Interviewer: The target is a putative quinol monooxygenase from Eubacteriales, possibly just one domain of it.

Target sequence: MSQSVITLNVIYTLKPGMASAFLNALAEDGVLDRIRQEAGCLQYEMFAAADTPDRLLLAEQWDSQANMDAHVAGPHFKTMQSIEGLHVDGVEVRRFDPPKD

Starting nanobody: EVQLVESGGGLVQAGGSLRLSCAASGSISDSYMLRWYRQAPGKQRELVASISRYGVPAYVDSVKGRFTISRDNAENTLYLQMNSLKPEDTAVYYCWDGPYNSLTEHYWGQGTQVTVSS

This is the structural model for those sequences.
């Protein structure tokens, strides 16, 4: 049975000036690197919108629902939630599943 | 849409405690993020604490160790336990609901006044 790769685009909206503070908090903690080492993490990258400085995109790919569920239950997800809680005003999550056979 | 009403404020001596409540008109279980903000006279409204839909709290440095945010999804209520209160905690406190997949502007309620006397 082939694994169902899960793609997520997480769009963050932040107050003016808070995008750099958020990115600095993530870098100082090192949480993004730890998540990238988790089982099944194929992509975990942060992008800044070139024309909208208060918007960020977190691009995620997971090799299975089971590994994504383990991530959500794990300590690094909790660290992300804590840092988001202090910096991020809005979140939009767009999930993309592979096409069916 | 969930509507939020703050209560539990009052006058308290420095070093005292208060517990604020934020009652929701509907379910908060799907809210991405719940927050308390405060606004002192002549100042901008500022973040105090947040709690995610997964129960993960965060606090600004000025209240860490003194304030505890919590949520009770069954009672549709957000709480802020404030201990070791200081005069600089005097403000109107507001709750805030960050809806999942929405960028809708938040509509602030009346808040609840907290006054800490020295």
């Amino acid at each position: 049975m082939s694994q169902s790769v899960i793609t997520l685009n997480v769009i963050y909206t932040l107050k003016p000036g808070m995008a750099s503070a958020f990115l600095n908090a993530l870098a100082e903690d090192g949480v993004l690197d730890r998540i990238r080492q988790e089982a099944g993490c194929l992509q975990y990258e942060m992008f800044a919108a070139a024309d909208t400085p208060d918007r960020l995109l977190l691009a995620e790919q997971w090799d299975s629902q089971a590994n994504m569920d383990a991530h959500v239950a794990g300590p690094h997800f909790k660290t992300m939630q804590s840092i988001e809680g202090l910096h991020v005003d809005g979140v939009e999550v767009r999930r993309f599943d592979p096409p069916k056979d | 849409e969930v509507q939020l009403v703050e209560s539990g404020g009052g006058l308290v001596q420095a070093g005292g405690s208060l517990r604020l409540s934020c009652a929701a008109s509907g379910s908060i279980s799907d809210s991405y993020m719940l927050r308390w903000y405060r606004q002192a006279p002549g100042k901008q409204r500022e973040l105090v604490a947040s709690i995610s839909r997964y129960g993960v709290p965060a606090y600004v440095d000025s209240v860490k160790g003194r304030f505890t945010i919590s949520r009770d999804n069954a009672e549709n209520t957000l709480y802020l336990q404030m201990n070791s209160l200081k005069p600089e905690d005097t403000a109107v406190y507001y709750c805030w609901d960050g809806p999942y997949n929405s960028l809708t502007e938040h509509y602030w309620g009346q808040g609840t006044q907290v006054t800490v006397s020295s």

Designer: All structures and outcomes here are computed predictions, plausible but never checked by measurement.

Interviewer: The first trial is N101L, numbering sequentially along each chain. The binder's Asn101, in CDR3, hydrogen-bonds to the backbone of the target's Val91 and Val93 and rests against Glu92. How does the variant fare against the starting baseline?

Designer: It is predicted to fare worse. Leucine touches only the target's Ile11. Its side chain cannot hydrogen-bond, which probably loosens the loop's hold on that strand.

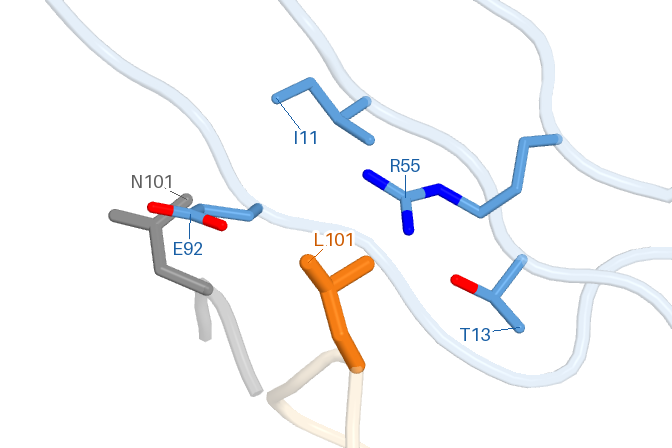
N101L near the target's Ile11 and Glu92, with the old side chain gray, the new one orange and target residues blue. Throughout, dashed lines are the polar contacts of just the one model drawn; the description keeps to bonds found in a majority of the models.

Interviewer: Y100S replaces the neighboring tyrosine, which only grazes the target's Val91 and Val93. Stronger or weaker binding?

Designer: Stronger, in the prediction, so this becomes the baseline. Serine makes no lasting contact, so contacts don't explain the gain. Perhaps shedding a bulky ring lets the loop settle.

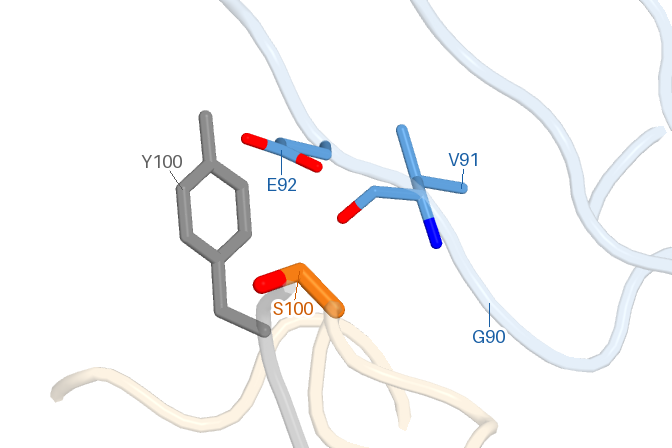
Y100S near the target's Gly90, Val91 and Glu92.

Interviewer: In CDR2, Ser50 sits against the target's Gly85 and hydrogen-bonds to its backbone. How is binding affected by S50M?

Designer: Very negatively, with no reliable pose predicted. Glycine lets the binder come close to the helix, and methionine probably crowds that space while giving up the hydroxyl.

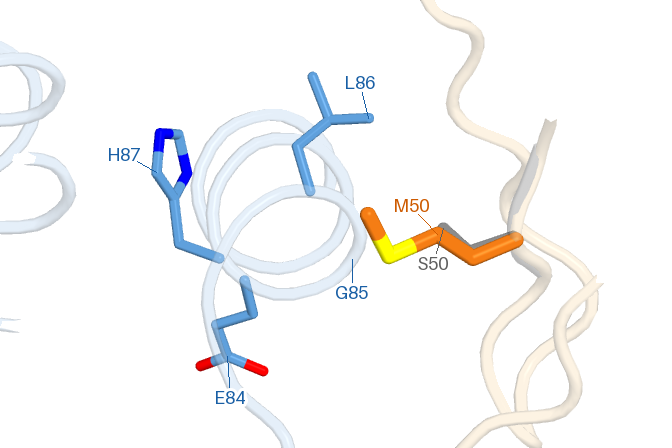
S50M near the target's Gly85 and Leu86.

Interviewer: Next come S52N and A58V, both in CDR2. Ser52 touches and hydrogen-bonds to the target's Gln81, while Ala58 lies against Ser82 and Leu86. Is the pair tolerated?

Designer: No, predicted affinity drops sharply, and the binder finds no convincing placement. Both edits add bulk against the helix, but either could be responsible.

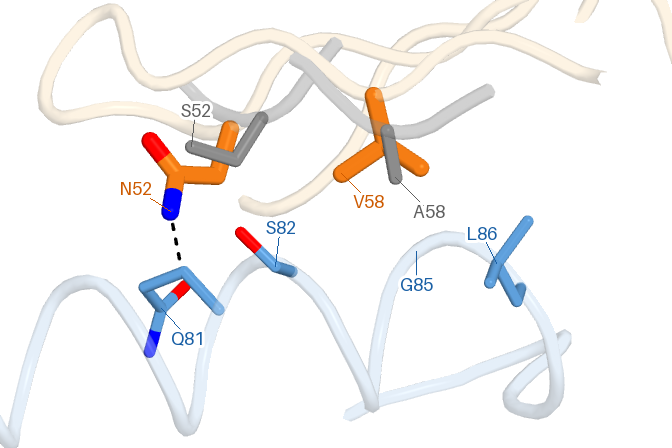
S52N and A58V near the target's Gln81, Ser82 and Leu86.

Interviewer: S52H alone changes that same partner of the target's Gln81. How does it compare with the baseline?

Designer: It is expected to fare far worse, again without a dependable pose. Histidine can hydrogen-bond, but its ring probably cannot fit where a small hydroxyl does.

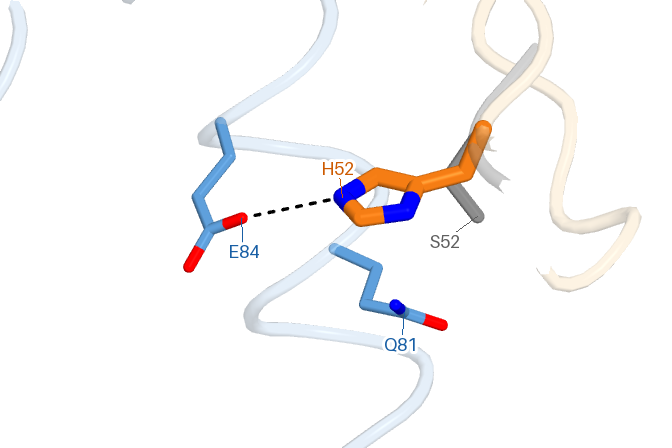
S52H near the target's Gln81 and Glu84.

Interviewer: Arg35, in CDR1, forms a salt bridge with the target's Asp89 and hydrogen-bonds to the backbone of Gly85 and Val88. Is R35T stronger or weaker?

Designer: Weaker, as modelled. Threonine hydrogen-bonds to the target's Lys15 instead. The binder's Tyr32 gains contacts, but Ser52 and Ala58 lose some with the helix. A short, neutral side chain seems unable to replace arginine's reach and charge.

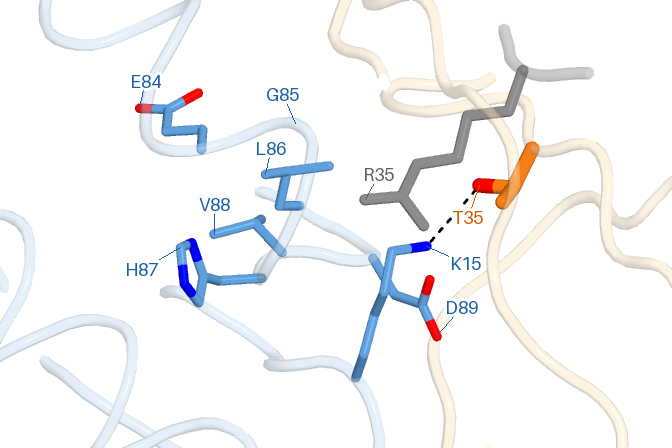
R35T near the target's Lys15, Gly85, Val88 and Asp89.

Interviewer: Tyr54, in CDR2, nestles against the target's Val72, Phe77 and Gln81. Ser102, in CDR3, has no regular partner. What do Y54A and S102T together do to binding?

Designer: They are predicted to harm it greatly, leaving no credible pose. I suspect the loss of the ring from a largely hydrophobic patch, though this trial cannot separate the edits.

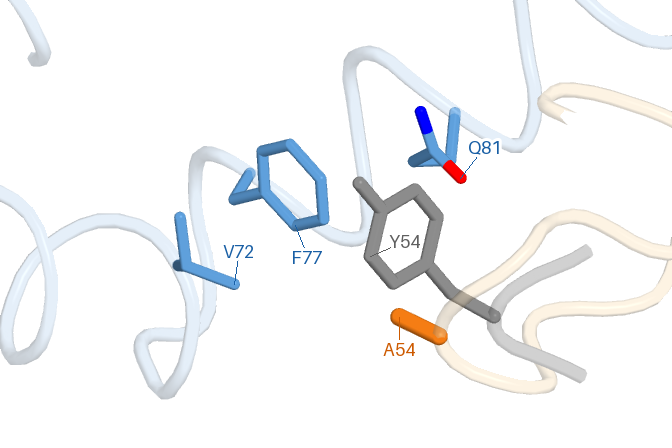
Y54A near the target's Val72, Phe77 and Gln81.

Interviewer: Y54L puts leucine against those same three target residues. Is that tolerated without loss of affinity?

Designer: No, the computed loss is large. Leucine keeps only Phe77, and the binder's Tyr32 loses a hydrogen bond it makes to Gln81 in the baseline. Hydrophobicity alone seems insufficient without the ring's breadth.

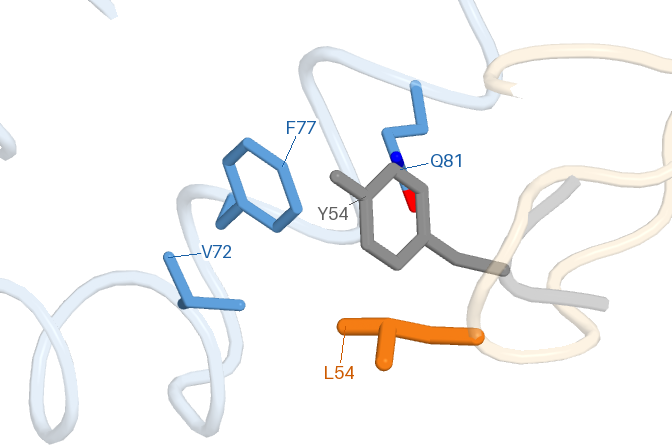
Y54L near the target's Val72, Phe77 and Gln81.

Interviewer: Now Y59M with S102G. Tyr59, in CDR2, just brushes the target's Leu86, and Ser102 has no lasting contact. How does this variant fare?

Designer: Better, by prediction, and both edits join the baseline. Met59 still only brushes Leu86, while Gly102 lightly touches Val91 and Glu92. Glycine may help the loop bend toward the strand, but these faint contacts explain little, and neither edit can take sole credit.

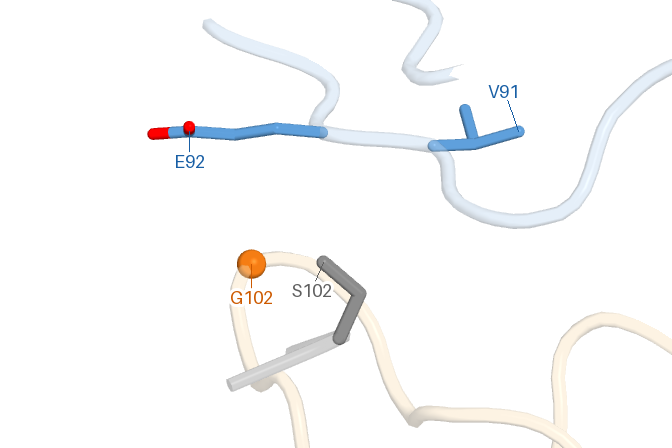
S102G near the target's Val91 and Glu92.

Interviewer: Tyr32, in CDR1, hydrogen-bonds to the target's Gln81 and Glu84 and leans on Val91, while Ser50 holds Gly85. With Y32N and S50K, is binding stronger or weaker?

Designer: Much weaker in the prediction, with no trustworthy pose. Lysine at the tight position 50 would echo the trouble with methionine, although Y32N may contribute.

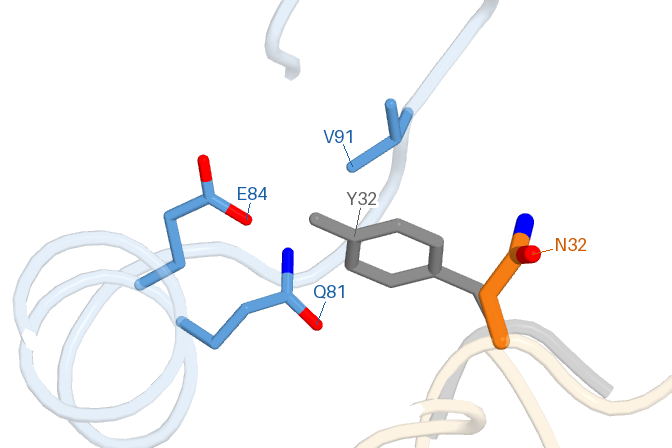
Y32N near the target's Gln81, Glu84 and Val91.

Interviewer: Y32I and R35H change that tyrosine and the arginine that grips the target's Gly85, Val88 and Asp89. How is binding affected?

Designer: Very negatively, the model suggests. Ile32 keeps only Val91, and His35 merely skims Lys15, Val88 and Asp89. The binder's Tyr37 gains a hydrogen bond to Lys15, and Met33 and Ala58 add contacts, but CDR2 loses some with Gln81 and Ser82. Losing both residues' polar bonds probably shifts the binder.

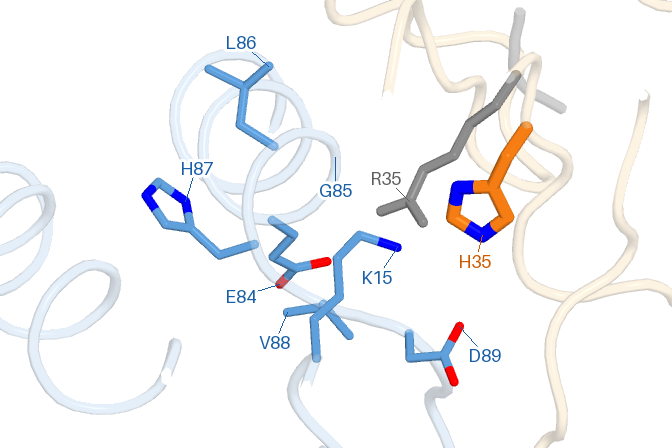
R35H near the target's Lys15, Val88 and Asp89.

Interviewer: Val56, in CDR2, sits against the target's Lys78, Gln81 and Ser82. Is V56K tolerated?

Designer: No, expected affinity falls steeply, and no reliable pose emerges. Lysine is probably too long for this spot, and it brings positive charge close to Lys78.

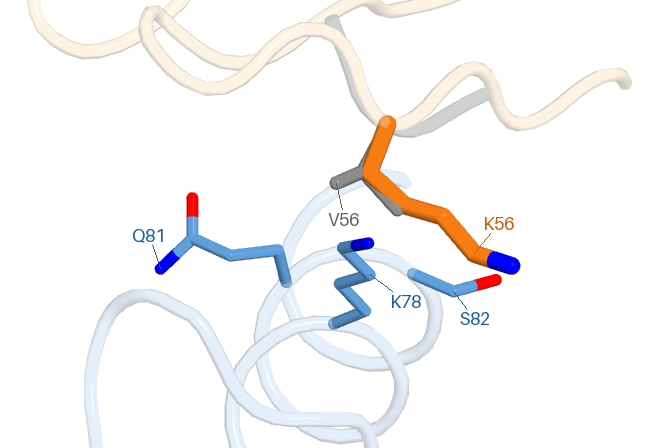
V56K near the target's Lys78, Gln81 and Ser82.

Interviewer: Y54S puts a small polar residue where tyrosine meets the target's Val72, Phe77 and Gln81. How does it fare?

Designer: Far worse, with no convincing predicted placement. Serine offers a hydroxyl but no ring. Together with the alanine and leucine variants, this suggests the patch needs a broad aromatic surface.

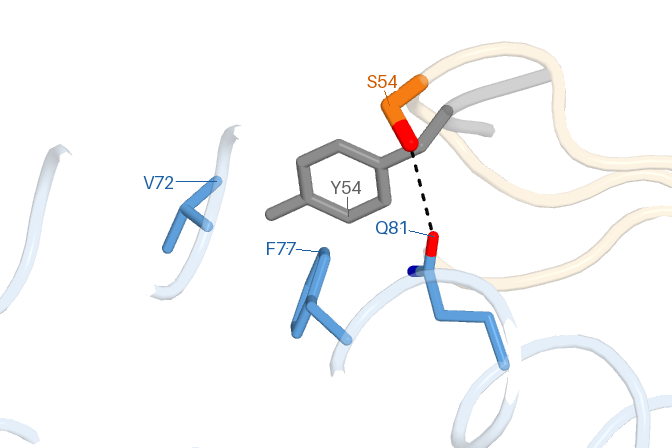
Y54S near the target's Val72, Phe77 and Gln81.

Interviewer: R35E reverses the charge that pairs with the target's Asp89, beside the Gly85 and Val88 backbone. Stronger or weaker?

Designer: Predicted to be weaker. Glutamate forms a salt bridge with the target's Lys15, which the binder's Tyr37 also hydrogen-bonds, and Ala58 gains contact with Gly85. That apparently cannot replace arginine, which pairs with Asp89 and donates hydrogen bonds to the backbone at once.

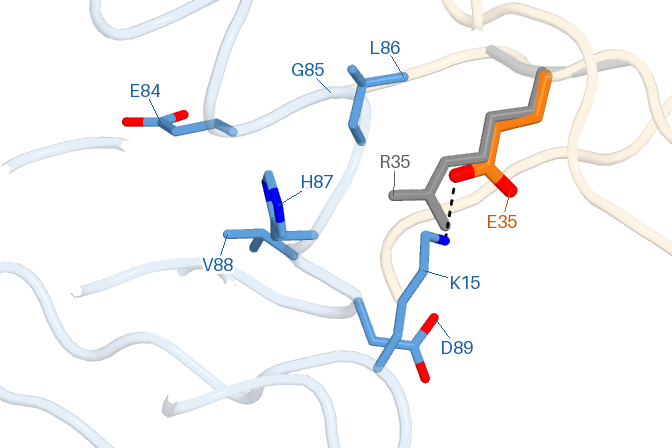
R35E near the target's Lys15, Gly85, Val88 and Asp89.

Interviewer: Next are Y32H and V56F. Tyr32 meets the target's Gln81, Glu84 and Val91, and Val56 meets Lys78, Gln81 and Ser82. What happens to binding?

Designer: It suffers badly in the prediction. His32 retains only Val91. Phe56 trades Ser82 for Phe77, while the binder's Ser52 stops resting on Gln81 and Tyr54 loses Val72. The larger ring may displace its neighbors, but the edits aren't separated.

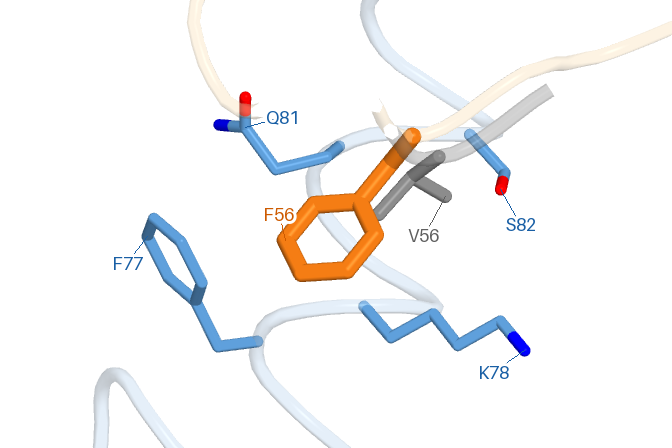
V56F near the target's Phe77, Lys78, Gln81 and Ser82.

Interviewer: V56K returns at that helix contact, now with G102I, where glycine lightly touches the target's Val91 and Glu92. Is the combination tolerated?

Designer: No, much of the predicted affinity is lost, with no dependable pose. V56K does that alone, so we learn only that isoleucine doesn't rescue it.

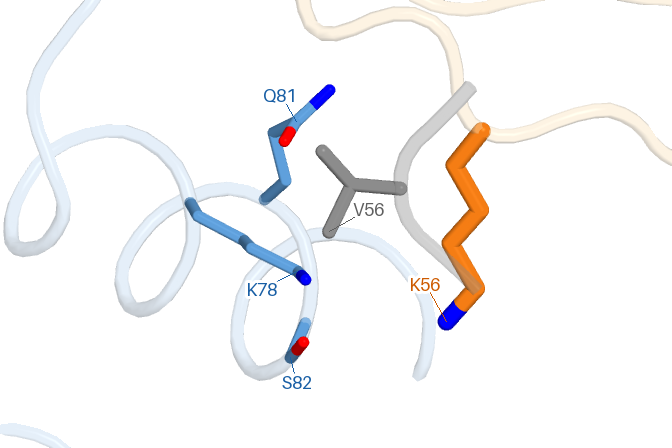
V56K near the target's Lys78, Gln81 and Ser82.

Interviewer: Y32G removes the side chain that meets the target's Gln81, Glu84 and Val91. It comes with S100Q, where serine grazes Val91. How does the pair fare?

Designer: About equally, as computed, so the baseline stays. Neither new residue keeps a lasting contact. Tyr32 may matter less than its hydrogen bonds suggest, unless Gln100 compensates in a way the contacts don't show.

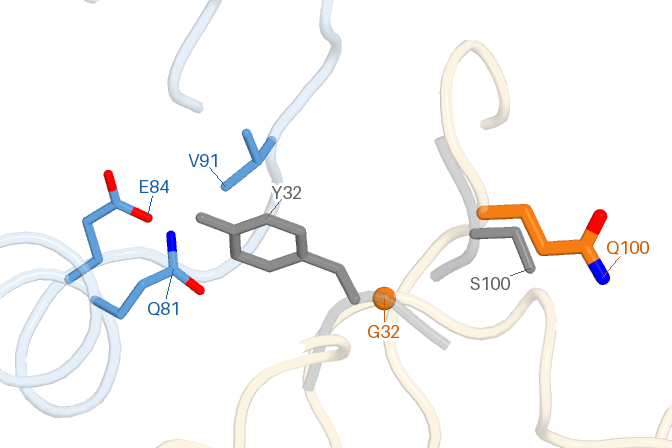
Y32G and S100Q near the target's Gln81, Glu84 and Val91.

Interviewer: Pro57, in CDR2, only brushes the target's Ser82, as Gly102 does Val91 and Glu92. With P57R and G102D, stronger or weaker?

Designer: Much weaker, the model predicts. Arg57 still brushes Ser82, Asp102 has no regular partner, and the binder's Ser52 no longer rests on Gln81. Proline may brace CDR2, or aspartate may be repelled by Glu92, but the contacts don't settle it.

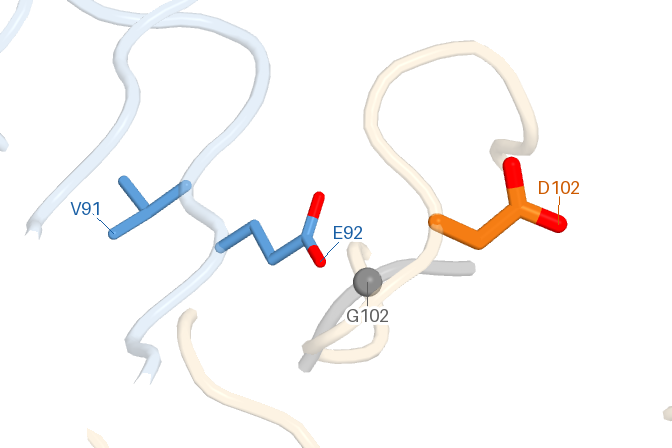
G102D near the target's Val91 and Glu92.

Interviewer: Y32E and S50Y replace the partner of the target's Gln81, Glu84 and Val91, and the serine bonded to Gly85. How is binding affected?

Designer: Very negatively, with no credible pose predicted. Tyrosine probably overfills position 50, like the other large residues tried there. Glu32 could also repel Glu84, so the cause remains uncertain.

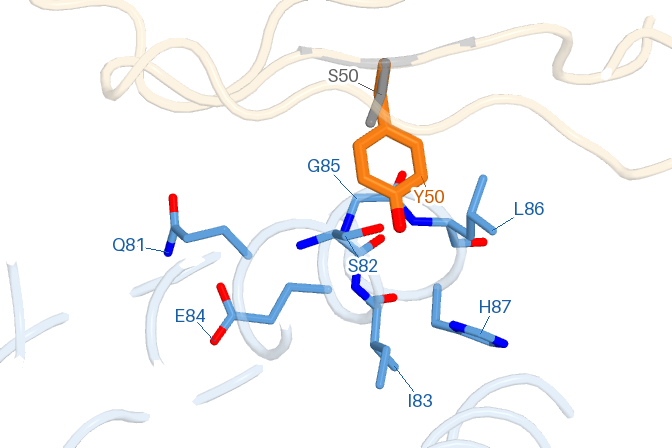
S50Y near the target's Glu84, Gly85 and Leu86.

Interviewer: Which design comes out best overall?

Designer: The one carrying Y59M, Y100S and S102G. It is predicted to bind far better than the start, with moderate confidence in the modelled interface.

Final sequence: EVQLVESGGGLVQAGGSLRLSCAASGSISDSYMLRWYRQAPGKQRELVASISRYGVPAMVDSVKGRFTISRDNAENTLYLQMNSLKPEDTAVYYCWDGPSNGLTEHYWGQGTQVTVSS

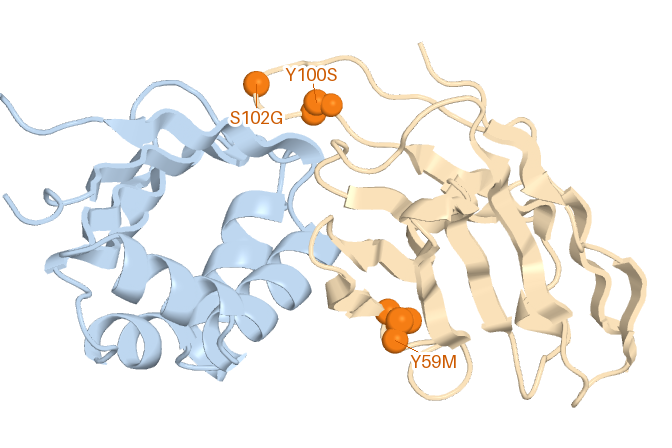
The final complex, with the target pale blue, the binder pale orange and side chains that differ from the start as orange spheres.

Interviewer: So what does this target want from a binder?

Designer: The predictions favor a close fit along the target's helical stretch from Phe77 to Leu86. That means small, hydrogen-bonding serines at binder positions 50 and 52, compact Val56, and the broad ring of Tyr54 over the target's Val72 and Phe77. The binder's Met33, Leu47 and Ala58 also line this surface, though none is tested alone.

Beyond the helix, they favor Arg35 for the target's Asp89 and nearby backbone, and polar Asn101 for the backbone of Val93. Tyr32 appears more negotiable. The predicted gains come at the edges, with smaller residues at binder positions 100 and 102, the latter alongside Met59.

They argue against adding bulk at binder positions 50, 52 or 56, removing the ring at 54, making 101 hydrophobic, or trading Arg35's bonds for one to the target's Lys15.